The target is the bacterial co-chaperonin GroES.

Target sequence: MLKPLGDRVVIEPLKQEEVTASGIVLPEKAKEKPMQGTVVTVGRGRMENGKVIPLDVREGDTVLYSKYGGTEIKAEGKELLIMRESDILAVLQPAGEKELVTNG

Starting minibinder: GMHRFYRLQRRFKRARRRRDAREARRLFREATRNMFAARRAGDRRANNAHFYLLADIVYLLRELQ

In silico complex, binder last:
Amino acid sequence: MLKPLGDRVVIEPLKQEEVTASGIVLPEKAKEKPMQGTVVTVGRGRMENGKVIPLDVREGDTVLYSKYGGTEIKAEGKELLIMRESDILAVLQPAGEKELVTNG
Amino acid sequence: GMHRFYRLQRRFKRARRRRDAREARRLFREATRNMFAARRAGDRRANNAHFYLLADIVYLLRELQ
């Protein structure tokens, strides 16, 4: 299992269908193609003022990110991305919303 | 459904024009809920539409910070 350093995050991209026909309006920043994926692992956080600042992103989160924000890697037969937390634009579904899986 | 997408899209265009962060945050939650509901229902068209709208909402929210 890859272990990202510092503020880096490993993401498994979710398969995305491109549906542009039928009157769907593309994002204004289409050249920065938005992607979604699942966080596989996270770094320990960055050091600031003698303290480790943990990441806001957690394993299992579904996130929105820019396709060009990370480096492609292949690990354990999977196509993954490694990127900085700052390249992750939003958490779409926190891992906690999947707590039935984690608590069950 | 696509009818929910078109309603949110119209609201988003208004919120963007007015730079209304509070409305944009409401739209973020509604679009996210709708996207995952469409995904669970196998409604691929609505799932995709809401995802792209959601991305636009996120971009707006980051601009308004």
């Amino acid at each position: 299992m890859l272990k990202p350093l510092g503020d880096r995050v490993v993401i498994e991209p979710l398969k995305q269908e491109e549906v542009t026909a039928s009157g769907i309006v593309l994002p204004e920043k289409a050249k920065e193609k938005p992607m979604q994926g699942t966080v596989v692992t996270v770094g320990r956080g960055r050091m600031e003022n003698g303290k480790v600042i943990p990441l806001d992103v957690r394993e299992g989160d579904t996130v929105l990110y820019s396709k060009y924000g990370g480096t492609e890697i292949k690990a354990e037969g999977k196509e993954l991305l490694i990127m900085r937390e700052s390249d992750i634009l939003a958490v779409l579904q926190p891992a906690g919303e999947k707590e039935l899986v984690t608590n069950g | 459904g696509m009818h929910r997408f078109y309603r949110l899209q119209r609201r988003f265009k208004r919120a963007r024009r007015r730079r209304d962060a509070r409305e944009a945050r409401r739209l973020f939650r509604e679009a996210t809920r709708n996207m995952f509901a469409a995904r669970r229902a196998g409604d691929r068209r609505a799932n995709n539409a809401h995802f792209y709208l959601l991305a636009d909402i996120v971009y707006l929210l980051r601009e308004l910070q």

All structures and outcomes here are computed predictions, with no experimental measurement behind them.

## Variant 1: F28Y/Y52H

Carrying F28Y/Y52H, the binder forms a weaker predicted interaction than the starting design, which remains the incumbent. In the starting design, F28 on helix 2 grazes target V91 and L92, while Y52 on helix 3 lies against target P27 and P34. Aromatic rings stack well on proline, and the smaller, more polar histidine may do so poorly. The variant has no reliable pose, however, and either edit could be responsible.

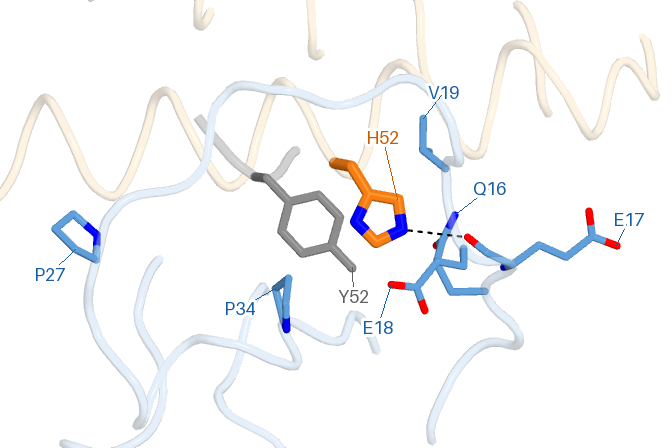
Y52H near target P27 and P34, with the old side chain gray, the new one orange and target residues blue. In every panel, a dashed line is a polar contact in that particular model; the discussion ignores those that don't recur across predictions.

## Variant 2: R16K/Y52S

In the presence of R16K/Y52S, predicted binding appears diminished, and the incumbent stays. Binder R16, on helix 1, forms a salt bridge with target E28. Lysine keeps that charge, whereas serine at 52 gives up the ring that meets the prolines. The lost ring is the likelier cause, though the variant's pose is too uncertain to tell.

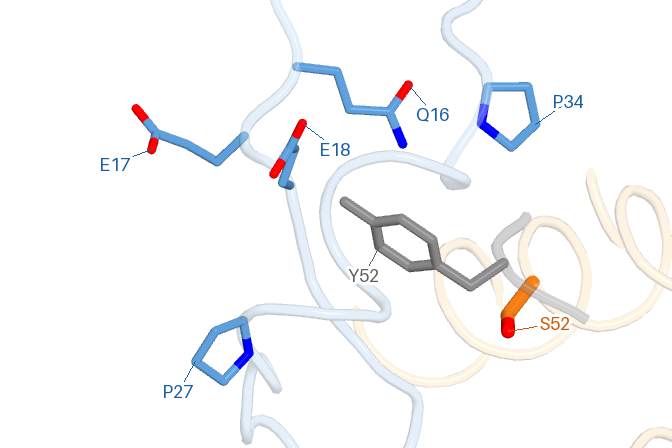
Y52S near target P27 and P34.

## Variant 3: R44A/F51L

In silico, R44A/F51L should raise affinity, and the variant becomes the incumbent. Both edits trim helix 3. Alanine gives up the salt bridge to target E17, while leucine keeps target P34, Q36 and L64 but releases Q16 and M35. On helix 2, binder F28, T32 and F36 gain contacts with target A90, L92 and P94, respectively, although binder A55 and V58 lose some packing. Less bulk may let helix 2 settle closer.

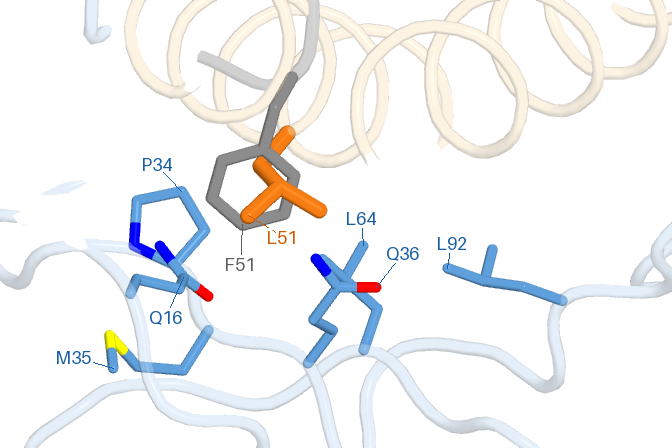
F51L among target Q16, P34, M35, Q36 and L64.

## Variant 4: F28E/Q65N

With F28E/Q65N installed, the binder is predicted to be far inferior, and the pair is dropped. Binder F28 now rests on target A90, L92 and E99, while the terminal Q65 only brushes target T102. No dependable pose emerges. Glutamate at 28 probably does the damage, placing a negative charge beside both nonpolar side chains and another acid.

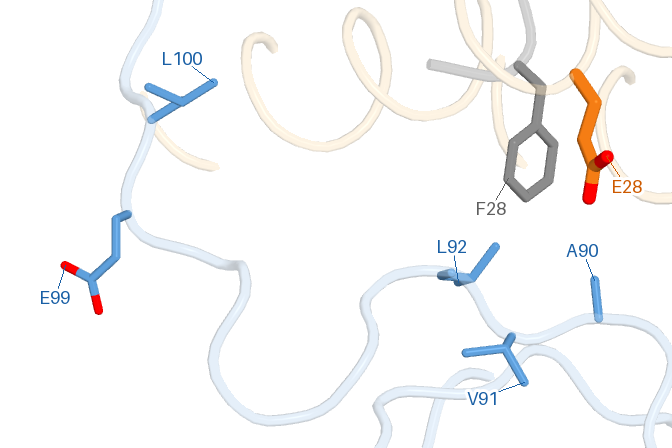
F28E near target A90, L92 and E99.

## Variant 5: T32S/F36A

Carrying T32S/F36A, the binder is expected to interact more weakly than the incumbent, which stands. Serine lacks threonine's methyl group and only skims target L92. Alanine loses the surface that F36 covers across target T62, L92, Q93 and P94. Hydrogen bonds from binder R39 and N47 to target Q36 also vanish, suggesting that thinning helix 2 here loosens its surroundings.

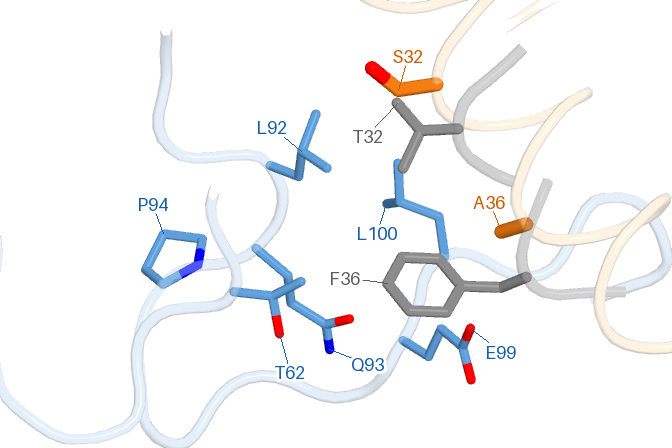
F36A and T32S near target T62, L92, Q93 and P94.

## Variant 6: L51N/L54E

In the presence of L51N/L54E, modelled binding appears greatly diminished, and neither edit is kept. Binder L51 sits against target P34, Q36 and L64, and binder L54 against target L92. The variant cannot be placed with confidence. Burying an amide and a carboxylate on this largely nonpolar patch would probably strip them of water with little in return.

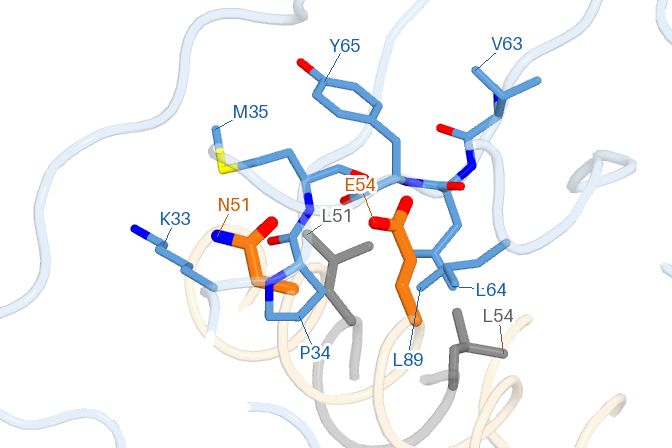
L51N and L54E, laid onto the earlier design's pose, near target P34, L64 and L89.

## Variant 7: M2F/L54I

In silico, M2F/L54I should lower affinity, so the incumbent is retained. Phenylalanine on helix 1 gains a contact with target I24, but isoleucine at 54 only grazes target L64 and L92, and binder L51 loses target Q36. Isoleucine branches closer to the backbone than leucine, so shape may matter here as well as hydrophobicity.

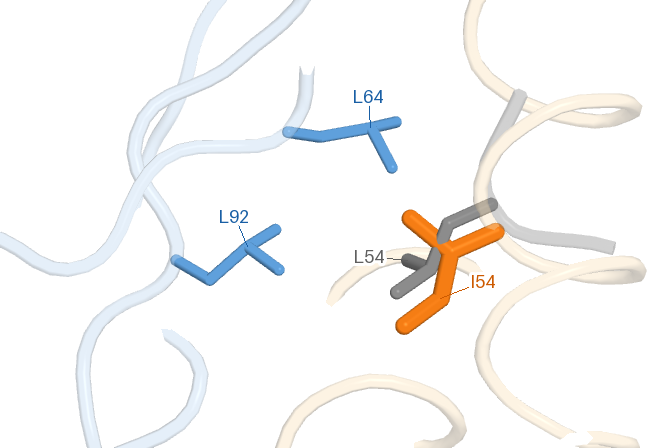
L54I beside target L64 and L92.

## Variant 8: Q9N/F12L

With Q9N/F12L installed, the binder is predicted to be superior and takes over as the incumbent. Both positions lie on helix 1. Residue 9 brushes target V25 before and after, and residue 12 makes no lasting target contact in either form. The contacts do not explain the gain.

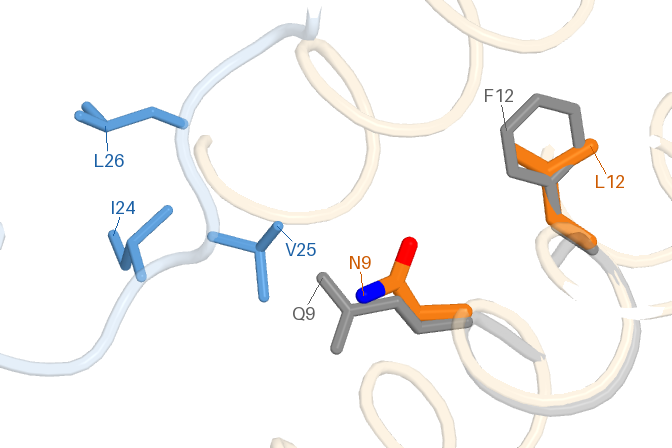
Q9N and F12L near target I24, V25 and L26.

## Variant 9: Y52H/E63L

Carrying Y52H/E63L, the binder forms a weaker computed interaction than the incumbent, and the edits are discarded. Tyrosine spans target P27, K33 and P34, whereas histidine holds only P34. Leucine at 63 gives up the glutamate's light contact with target K29, and a new contact between binder A44 and target E17 does not compensate. The result again suggests that position 52 benefits from the larger ring.

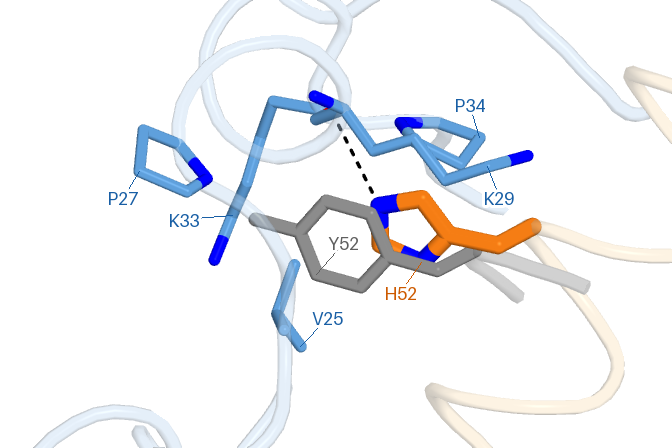
Y52H near target P27, K33 and P34.

## Variant 10: F36L/R45Q

In the presence of F36L/R45Q, predicted binding appears reduced, leaving the incumbent in place. Leucine keeps only target Q93 from the phenylalanine's footprint. On helix 3, glutamine trades the arginine's packing against target V19 for glancing contacts. Binder M35 and V58 gain contacts, but binder L51 and L54 slip off target L64 and L92, which may weaken the nonpolar center.

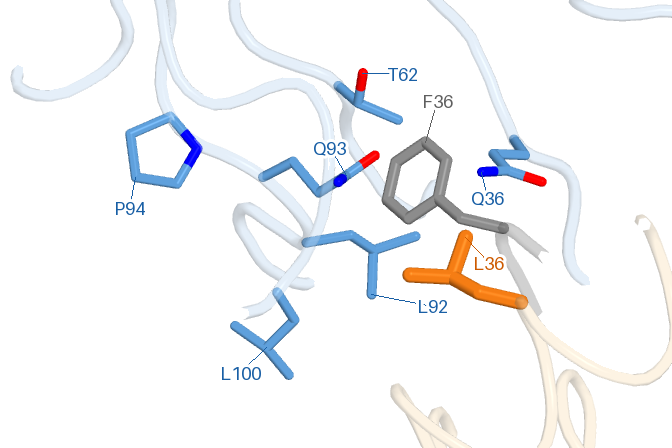
F36L near target T62, L92, Q93 and P94.

## Variant 11: F36Q/L54Y

In silico, F36Q/L54Y should lower affinity sharply, and the variant is set aside. Both original residues lean on target L92. Glutamine makes one partner polar, and tyrosine may make the other too bulky. Without a trustworthy pose, both explanations remain tentative.

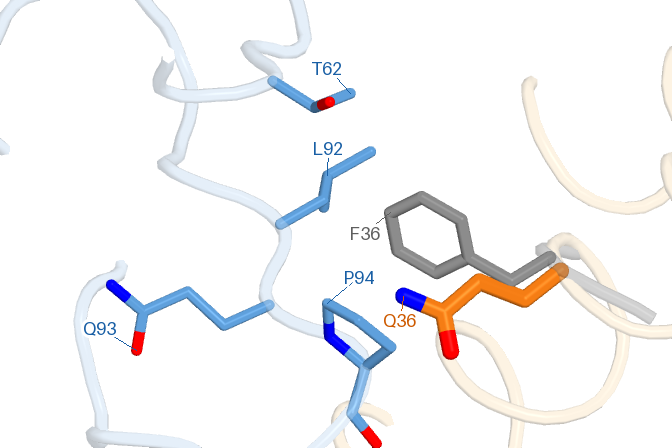
F36Q, laid onto the earlier design's pose, near target T62, L92, Q93 and P94.

## Variant 12: R25N/F36I

With R25N/F36I installed, the binder is expected to be inferior, and the incumbent holds. Position 25, on helix 2, has no stable target contact either way. Isoleucine at 36 leaves the phenylalanine's patch for target E99, while binder R39 loses target L14 and binder L51 loses target L64. In this pose, an aliphatic side chain seems a poor substitute for the flat ring.

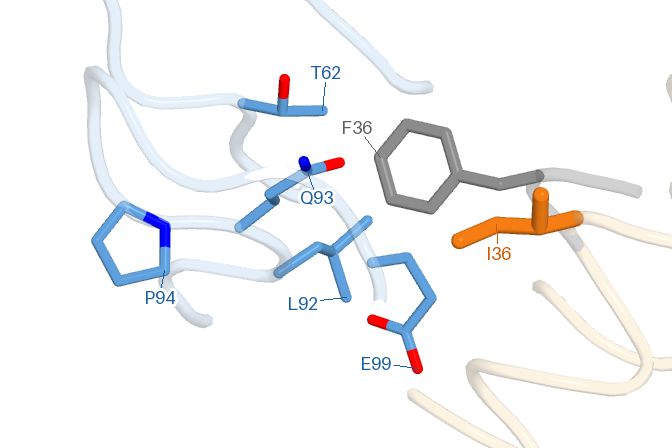
F36I near target T62, L92, Q93, P94 and E99.

## Variant 13: M35W/L51F

Carrying M35W/L51F, the binder forms a far weaker predicted interaction than the incumbent, and both edits are rejected. Binder M35 touches target L92, and binder L51 fits against target P34, M35, Q36 and L64. The variant finds no convincing pose. The starting design accommodates phenylalanine at 51, so crowding by tryptophan, alone or together with that ring, is a plausible cause.

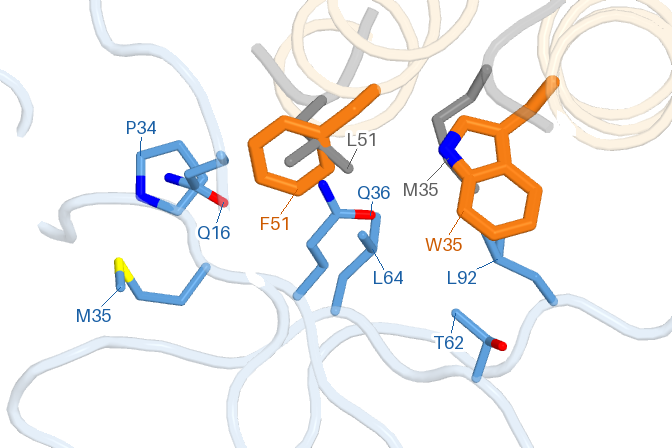
L51F and M35W near target P34, Q36, L64 and L92.

## Variant 14: R25Y/M35H/N48H/A55L

In the presence of R25Y/M35H/N48H/A55L, computed binding appears diminished, and the incumbent is unchanged. Position 25 stays out of contact. Binder H35 leaves target L92 to hydrogen-bond with target Q36, while binder R39 loses its own bond to Q36 and gains one to the target K15 backbone. Binder H48 keeps the backbone bond to target E17 but loses the hydrogen bond to Q16, and binder L55 presses on target E32 and P34. The new contacts may largely displace old ones, and no single edit can be blamed.

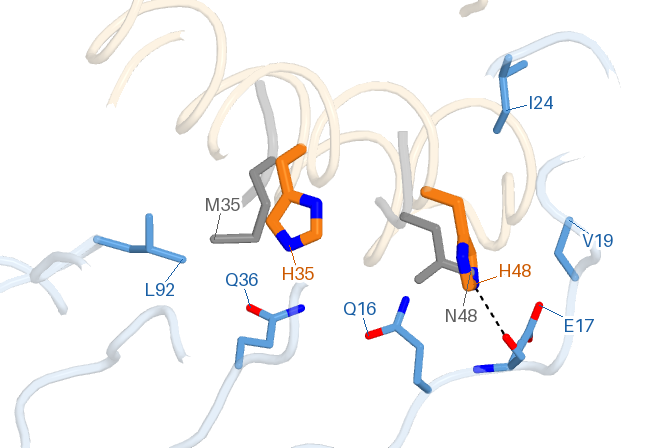
N48H and M35H near target Q16, E17, Q36 and L92.

## Variant 15: Y6S/N47L/N48T/A49R

In silico, Y6S/N47L/N48T/A49R should raise affinity, making this the new incumbent. Position 6 remains clear of the target, but the pose shifts. On helix 3, replacing the asparagines removes hydrogen bonds to target Q36, Q16 and the E17 backbone, while T48 and R49 now meet target I24. Binder R39 gains hydrogen bonds to target Q16 and the K15 backbone. Binder F36 loses target P94, and binder L51 loses target Q36 and L64. Packing against I24 and the new arginine bonds plausibly outweigh these losses, though the credit belongs to the set.

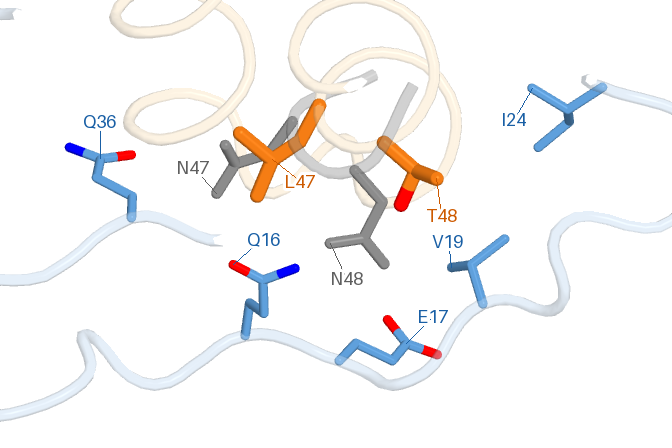
N48T and N47L near target Q16, E17, I24 and Q36.

## Variant 16: N34A/F36A

With N34A/F36A installed, the binder is predicted to be superior, and it replaces the incumbent. Position 34 has no steady target partner in either form. Alanine at 36 abandons target T62, L92 and Q93 and just reaches E99, while binder L51 gains a contact with target M35. F36A also appears in variant 5, which fares worse, so the shifted pose may have made the ring dispensable. Alanine's preference for helices could also help, but the accompanying edits differ and the cause is not isolated.

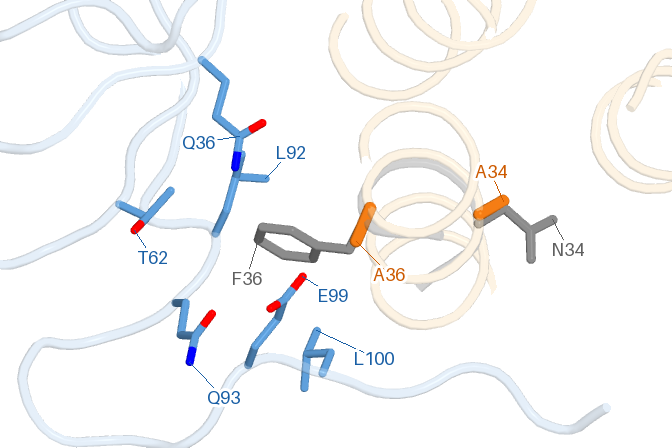
F36A and N34A near target T62, L92, Q93 and E99.

## The resulting design

Variant 16 is the best overall, carrying the edits of variants 3, 8, 15 and 16. Its modelled interface is confident, and its predicted binding is far better than that of the starting design.

Final sequence: GMHRFSRLNRRLKRARRRRDAREARRLFREATRAMAAARRAGDARALTRHLYLLADIVYLLRELQ

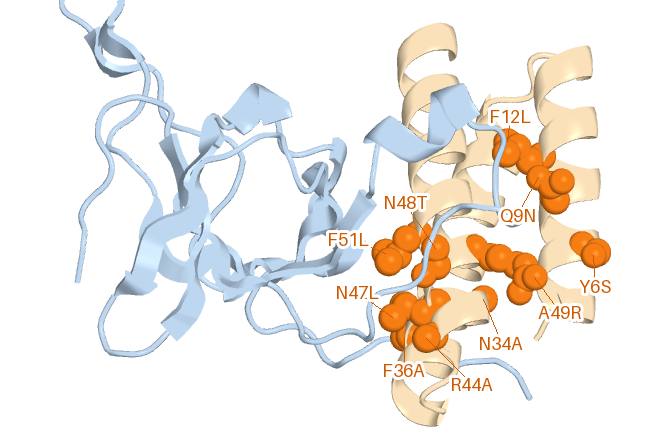
The final complex, with the target pale blue, the binder pale orange and side chains that differ from the start as orange spheres.

## What GroES asks of a binder

The predictions favor a mostly nonpolar face on helices 2 and 3. Binder F28, T32 and L54 gather around target L92, while L51 and A55 meet target P34 and V58 meets target L89. Leucine suits 51 and 54, and tyrosine suits 52, where it reaches target V25, A30, K33 and P34. Binder R45 and T48 cover target I24.

Polar groups complete the modelled interface. Binder R39 hydrogen-bonds to target Q16, Q36 and the K15 backbone, Y59 to target E32, and R62 to the target L89 backbone. Binder R40 and D56 form salt bridges with target E99 and K29, respectively.

Since edits always come in combination, the cautions are inferences. The predictions disfavor acids at 28 and 54, a polar residue at 51, smaller residues at 52, and large rings together at 35 and 51. Position 36 appears to depend on context, favoring phenylalanine before the pose shifts and accepting alanine afterward.